Q: The site on this target, a family 5 extracellular solute-binding protein from Aurantimonadaceae, features a loop aspartate touched by two of the starting nanobody's binding loops. Here are both chains, each numbered sequentially rather than by an antibody scheme.

Target: MVLATVALAGCRTDAAPLAVPVGPAPNAAEVRYIRDTGAAIYRRQGFERTRGFVFAEPGRGFAVCLRAPLRDGRLDHTLLILQRRIEGAVSQVEDDATILRAAADVGPCRNRSDWVPA

Starting nanobody: QVQLVESGGGLVQPGGSLRLSCAASGFDLSIYAMGWFRQDPGKEREFVAALNEILGRIAYADSVKGRFTISRDNAKNTLYLQMNNPKPEDTAVYYCARSDNLRLSSFERTATYWGQGTQVTVSS

Co-folded model of the target and the binder:
């Protein structure tokens, strides 16, 4: 009984096989792009991103939030929207991102608990 | 607030040169796609040039390649368009623009912030 699950879901036979849909998250190429873009925005390393996309829909885009401390201790937020998913190193695809930083635009980034190092 | 203020327009002779400036305020221009459009009276606005400093990308309309150079001075938060060897058909109002989207091949579609424009007239 046990062995069938191991063979079939070797990648998916963890103690909790994906019974709860895992929301979409950036892949490795997207994480690199997000890190490089955020470093340019904040002119440094050591900022944070959301672990997954805060929204992910074709037409609306695949968005993460970034945050970094301001000098006065408040947190700055950036909504970074990949207009398309990134696969590999195609430079034009990697450039298709929208950067929103105005207070009216970064609502999806507030009151979140899913921050990870970028 | 986001503001873009163009300057440096005027009358120029064919084969001369002119440099347009766009002073940006309310944001760091080095983060966004920035560029220039132009518009003849009675015609639609036409893409001229754009840059995206984050990835060091520059795009030009075919009609200005080799003659115009887009650049910026980050310390002054100012975008430039150097117009060398202008032709009478370059006569237009030139507008500075910003797009929140970094992709330059779609800049014409995605630019949403505009300056007031500066007139360039190339004498015939």
């Amino acid at each position: 009984m046990v062995l069938a699950t191991v063979a079939l879901a070797g990648c998916r036979t963890d103690a909790a096989p994906l019974a709860v849909p895992v929301g979409p998250a950036p892949n490795a190429a997207e994480v690199r792009y997000i890190r490089d873009t955020g470093a340019a925005i904040y002119r440094r390393q050591g900022f944070e991103r959301t672990r997954g996309f805060v929204f992910a829909e074709p037409g609306r885009g695949f968005a993460v939030c970034l945050r970094a401390p301001l000098r006065d201790g408040r947190l700055d937020h950036t909504l970074l929207i990949l207009q398309r998913r990134i696969e590999g190193a195609v430079s034009q695809v990697e450039d298709d991102a929208t950067i929103l930083r105005a207070a009216a635009d970064v609502g999806p980034c507030r009151n979140r608990s899913d921050w990870v190092p970028a | 607030q986001v503001q873009l203020v163009e300057s440096g327009g005027g009358l120029v002779q064919p084969g001369g040169s002119l440099r347009l400036s766009c002073a940006a305020s309310g944001f760091d221009l080095s983060i966004y796609a920035m560029g220039w459009f132009r518009q003849d009276p009675g015609k639609e606005r036409e893409f001229v040039a754009a840059l995206n400093e984050i990835l060091g990308r520059i795009a030009y309309a075919d009609s200005v390649k080799g003659r115009f150079t887009i650049s910026r001075d980050n310390a002054k938060n100012t975008l430039y368009l150097q117009m060398n060897n202008p032709k009478p058909e370059d006569t237009a109002v030139y507008y500075c623009a910003r797009s929140d989207n970094l992709r330059l091949s779609s800049f014409e579609r995605t630019a949403t912030y505009w300056g007031q424009g500066t007139q360039v007239t190339v004498s015939s």

How do they meet?

A: That aspartate is the target's Asp95, contacted by CDR2 and CDR3. CDR3 also forms backbone hydrogen bonds with the target's Ala97 and Ile99, on a strand, while CDR1 reaches the target's Ile41 and Arg43. All structures and outcomes here are computed predictions, not laboratory measurements. Each design is compared with the baseline, the best one so far.

Q: What does Asn101Phe do in the binder's CDR3?

A: It brings a large predicted loss. Asn101 hydrogen-bonds to the target's Asp96 and Thr98, and with phenylalanine the binder cannot be placed reliably. A nonpolar ring probably suits these polar partners badly.

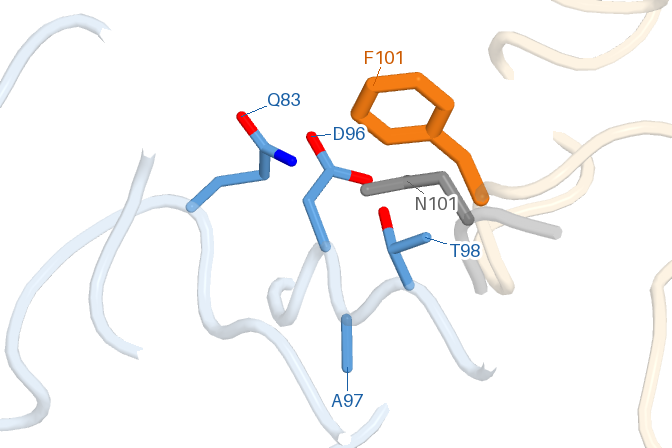
Asn101Phe near target Asp96 and Thr98, with the old side chain gray, the new one orange and target residues blue. Here and below, any dashes link polar atoms that lie close in one sampled model; the text counts only contacts that most of the models share.

Q: And Glu108Gly, further along CDR3?

A: This is a better predicted binder and becomes the baseline. Neither residue touches the target consistently, so the contacts do not explain the gain.

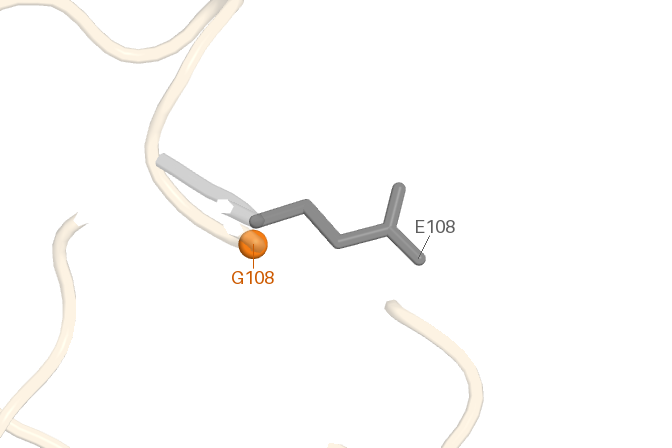
Glu108Gly, with no target residue close enough to draw.

Q: How about Leu55Val and Arg57Ile in CDR2, with Leu102Tyr in CDR3?

A: The predicted loss is large, and the binding mode becomes uncertain. In the baseline, Leu55 rests against the target's Asp95 and Arg57 forms a salt bridge with it. Leu102 lies against the target's Ile99 and bonds to Ala97, backbone to backbone. No single mutation can be blamed.

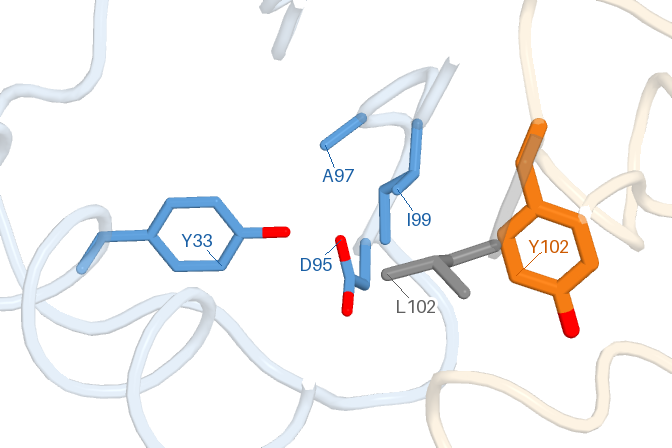
Leu102Tyr near target Asp95, Ala97 and Ile99.

Q: What happens with Arg103Ser in CDR3?

A: The design is a much poorer predicted binder. Arg103 forms salt bridges with the target's Glu94 and Asp96. Serine keeps the backbone hydrogen bond to Asp95 but loses both bridges, which suggests that positive charge matters here despite the target's nearby Arg84.

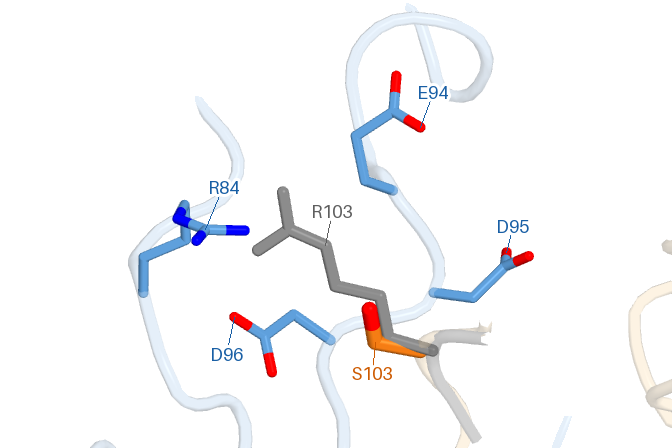
Arg103Ser near target Arg84, Glu94, Asp95 and Asp96.

Q: And Arg103Glu?

A: A large predicted loss follows, with no dependable placement of the binder. Glutamate might complement the target's Arg84, but repulsion from Glu94 and Asp96 probably outweighs that.

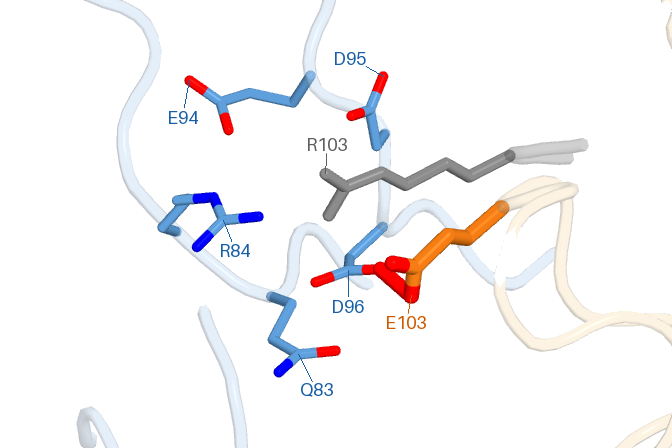
Arg103Glu near target Arg84, Glu94 and Asp96.

Q: What about Arg57Val, Asn101Val and Leu102Ile together?

A: They make a far poorer predicted binder, whose position on the target is unclear. The valines can supply neither Arg57's salt bridge to the target's Asp95 nor Asn101's side-chain hydrogen bonds, but this design cannot separate the three effects.

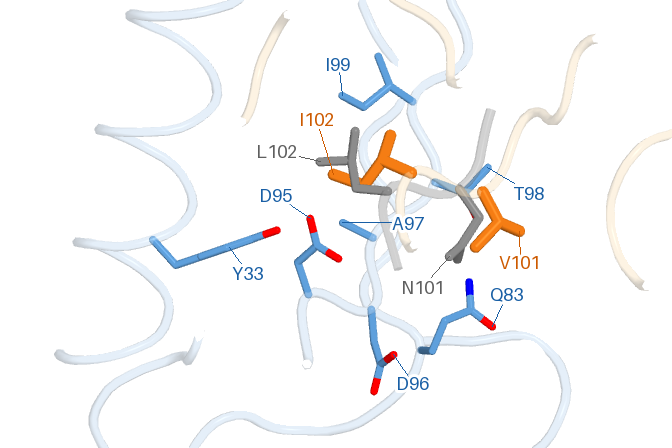
Leu102Ile and Asn101Val near target Asp96, Thr98 and Ile99.

Q: What does Leu102Ile do alone?

A: By itself it causes a large predicted loss and leaves the complex uncertain. Isoleucine is as hydrophobic as leucine but branches closer to the backbone. That shape may disturb the fit against the target's Ile99 or the backbone bond to Ala97.

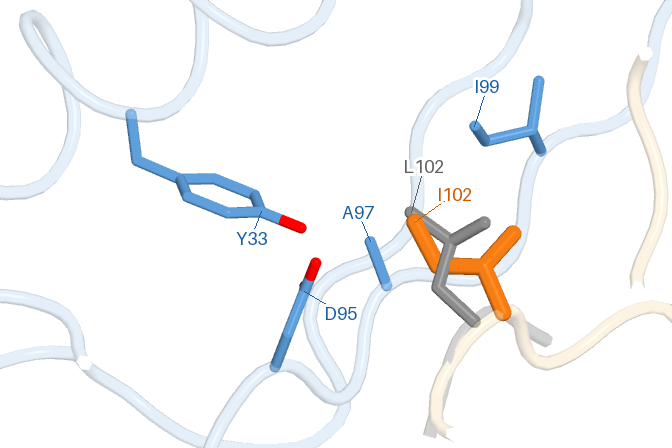
Leu102Ile near target Ala97 and Ile99.

Q: How does Leu55Arg fare in CDR2?

A: It gives a predicted gain and is carried forward. Leucine only rests against the target's Asp95. Arginine adds a salt bridge to it, lies against the target's Tyr33, and hydrogen-bonds to Tyr33 and Thr37. Its length and charged tip seem to let it engage the acidic loop and the helix at once.

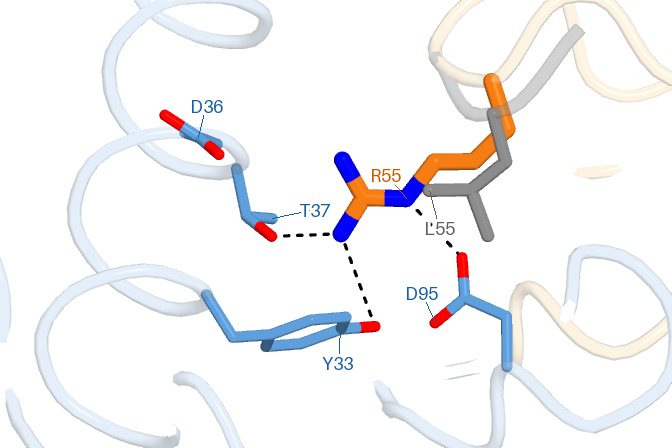
Leu55Arg near target Tyr33, Thr37 and Asp95.

Q: What of Asp28Leu, Ile54Leu and Leu102Asp, one in each CDR?

A: The result is a large predicted loss, without a trustworthy binding mode. In the baseline, Asp28 pairs with the target's Arg43, Ile54 touches Ala40, and Leu102 sits against Asp95 and Ile99. A negative charge at 102 plausibly suits those last neighbors badly, though its effect is not isolated.

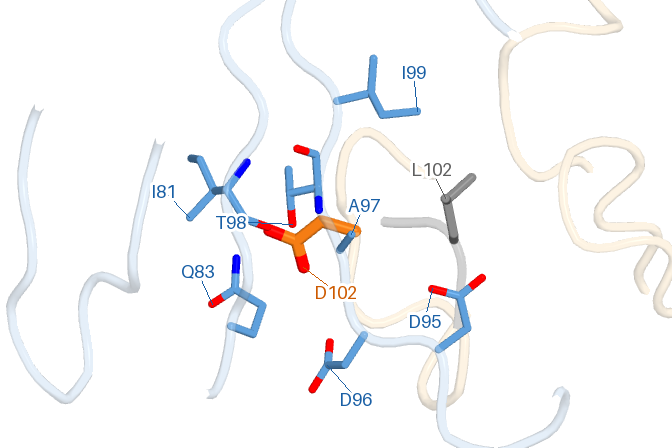
Leu102Asp, laid onto the baseline's pose, near target Asp95, Asp96 and Ile99.

Q: And Glu53Gly in CDR2, with Asn101Arg and Arg103Lys in CDR3?

A: This better predicted binder becomes the baseline. The binder's Arg101 trades asparagine's hydrogen bonds for a salt bridge to the target's Asp96 and contact with Gln83. Lys103 keeps the bridge to Asp96 but loses the one to Glu94, and position 53 has no steady contact either way.

Elsewhere, the binder's Asn52 gains a hydrogen bond to Asp95, and its Ile31 shifts from the target's Ile99 to the target's Arg101. Two positive charges at Asp96 may help, but no single mutation can take the credit.

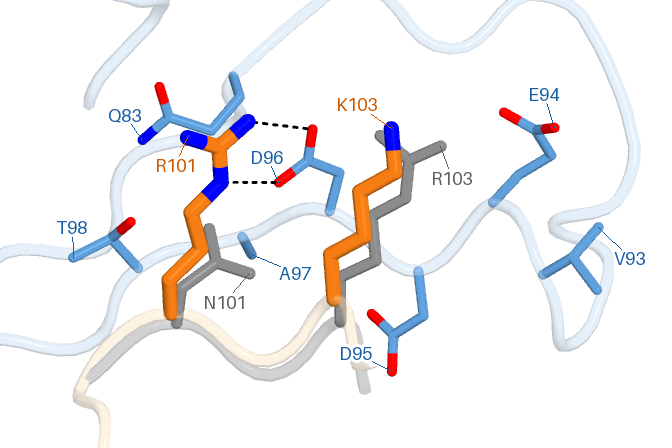
Arg103Lys and Asn101Arg near target Gln83, Glu94 and Asp96.

Q: What does Tyr32Glu do in CDR1?

A: It produces a large predicted loss. The tyrosine lies against the target's Ile99, whereas glutamate finds no lasting partner, and the binder's Asn52 also loses its bond to Asp95. Although Ile31 returns to Ile99, that hydrophobic spot seems to favor the ring over a charge.

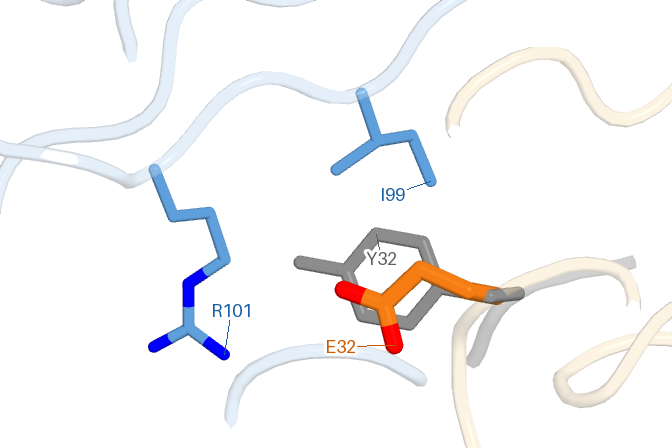
Tyr32Glu near target Ile99 and Arg101.

Q: How does the binder's Arg101Lys compare?

A: It is a poorer predicted binder. Lysine touches and hydrogen-bonds to the target's Thr98, but gives up arginine's contact with Gln83 and salt bridge to Asp96. Charge alone seems insufficient, and arginine's reach and broad tip may matter.

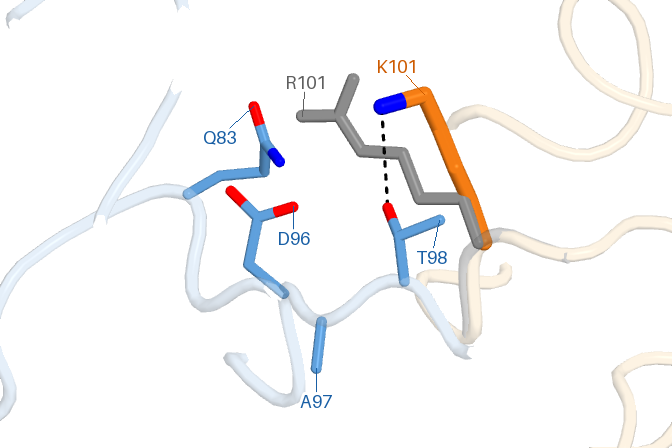
The binder's Arg101Lys near target Gln83, Asp96 and Thr98.

Q: And Arg57Lys in CDR2?

A: Predicted binding is about unchanged, so the baseline stays. By now Arg57 has left the target's Asp95 and lies against Gln92, hydrogen-bonding to its backbone. Lysine holds no steady contact, which suggests that those interactions add little.

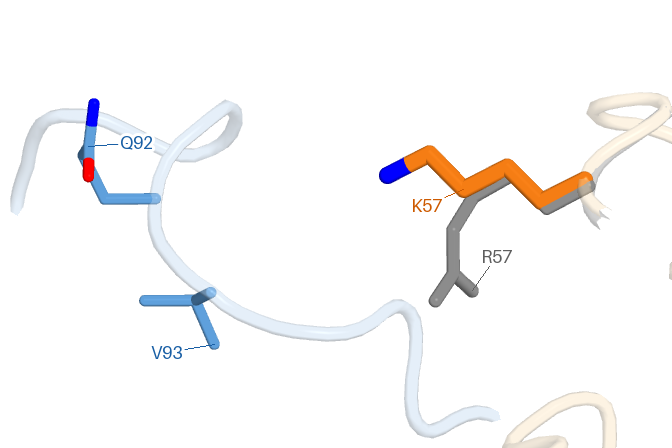
Arg57Lys near target Gln92 and Val93.

Q: What comes of Arg55Met?

A: That mutation is a predicted loss. Methionine still touches the target's Asp95, but the salt bridge, the hydrogen bond to Thr37 and the contact with Tyr33 all go. As with leucine, a nonpolar chain appears to be a weaker match than arginine.

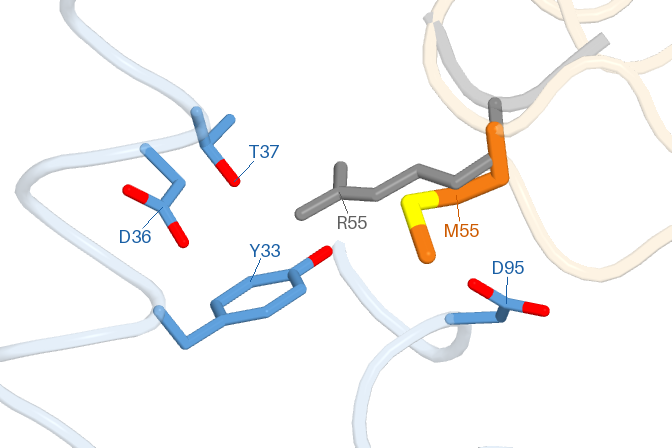
Arg55Met near target Tyr33, Thr37 and Asp95.

Q: What about Asp28Glu in CDR1?

A: There is no clear predicted change, and Asp28 stays. Both acids form a salt bridge with the target's Arg43, so the extra length seems to be tolerated.

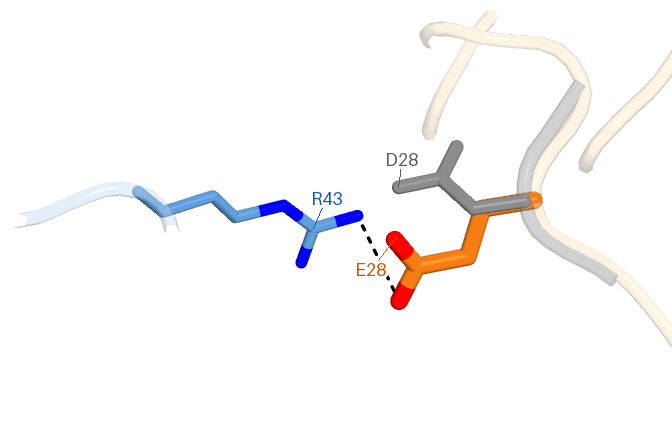
Asp28Glu near target Arg43.

Q: How do Asn52Met, Arg55Asp and Lys103Tyr fare together?

A: They yield a much poorer predicted binder. Met52 and Asp55 make no steady contacts, so the hydrogen bond and salt bridge from these positions to the target's Asp95 disappear. Tyr103 touches the target's Tyr33 and Asp96 but lacks lysine's salt bridge and backbone bond. Losing so many partners for the acidic loop is the likely cause, though each mutation's share is unknown.

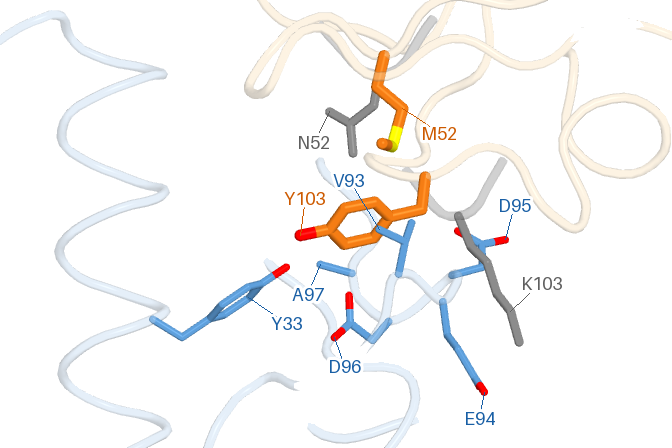
Lys103Tyr and Asn52Met near target Tyr33, Asp95 and Asp96.

Q: And Asp28Thr?

A: The prediction is essentially level with the baseline, which is kept. Threonine only grazes the target's Arg43, so aspartate's salt bridge appears dispensable.

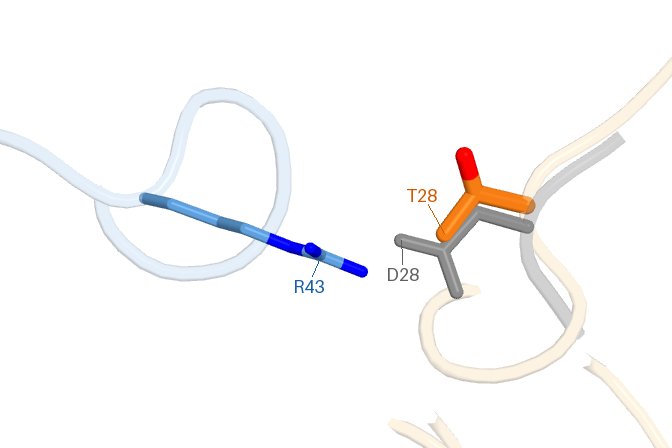
Asp28Thr near target Arg43.

Q: Which design is best overall?

A: The one carrying Glu53Gly, Leu55Arg, Asn101Arg, Arg103Lys and Glu108Gly. It is a far better predicted binder than the start, with a confidently modelled interface.

Its sequence: QVQLVESGGGLVQPGGSLRLSCAASGFDLSIYAMGWFRQDPGKEREFVAALNGIRGRIAYADSVKGRFTISRDNAKNTLYLQMNNPKPEDTAVYYCARSDRLKLSSFGRTATYWGQGTQVTVSS

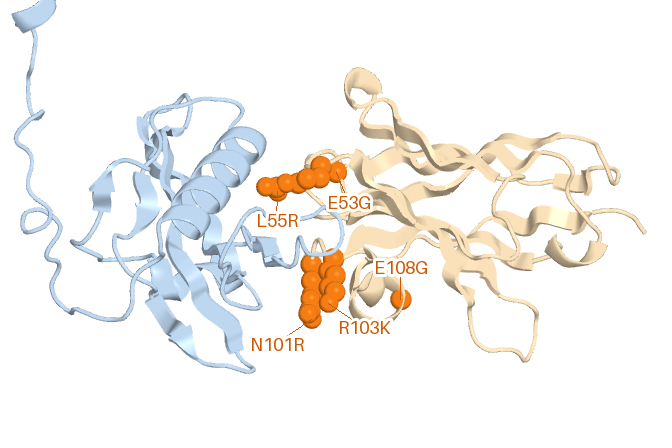
The whole final complex, with the target pale blue, the binder pale orange and side chains that differ from the start as orange spheres.

Q: What does this target want from a binder?

A: The predictions favor positive side chains around the target's Asp95 and Asp96. On the binder, that means arginine at 55, which also reaches the target's helix, arginine over lysine at 101, and lysine or arginine at 103. They also favor Leu102 and Tyr32 against the target's Ile99, with CDR3 backbone bonds along that strand. Glycine at 108 helps for reasons the contacts do not show, while position 28 accepts glutamate or threonine and position 57 accepts lysine.

The predictions disfavor serine or glutamate at binder position 103, phenylalanine at 101, a nonpolar replacement for Arg55, glutamate at 32, and even as small a change as isoleucine at 102.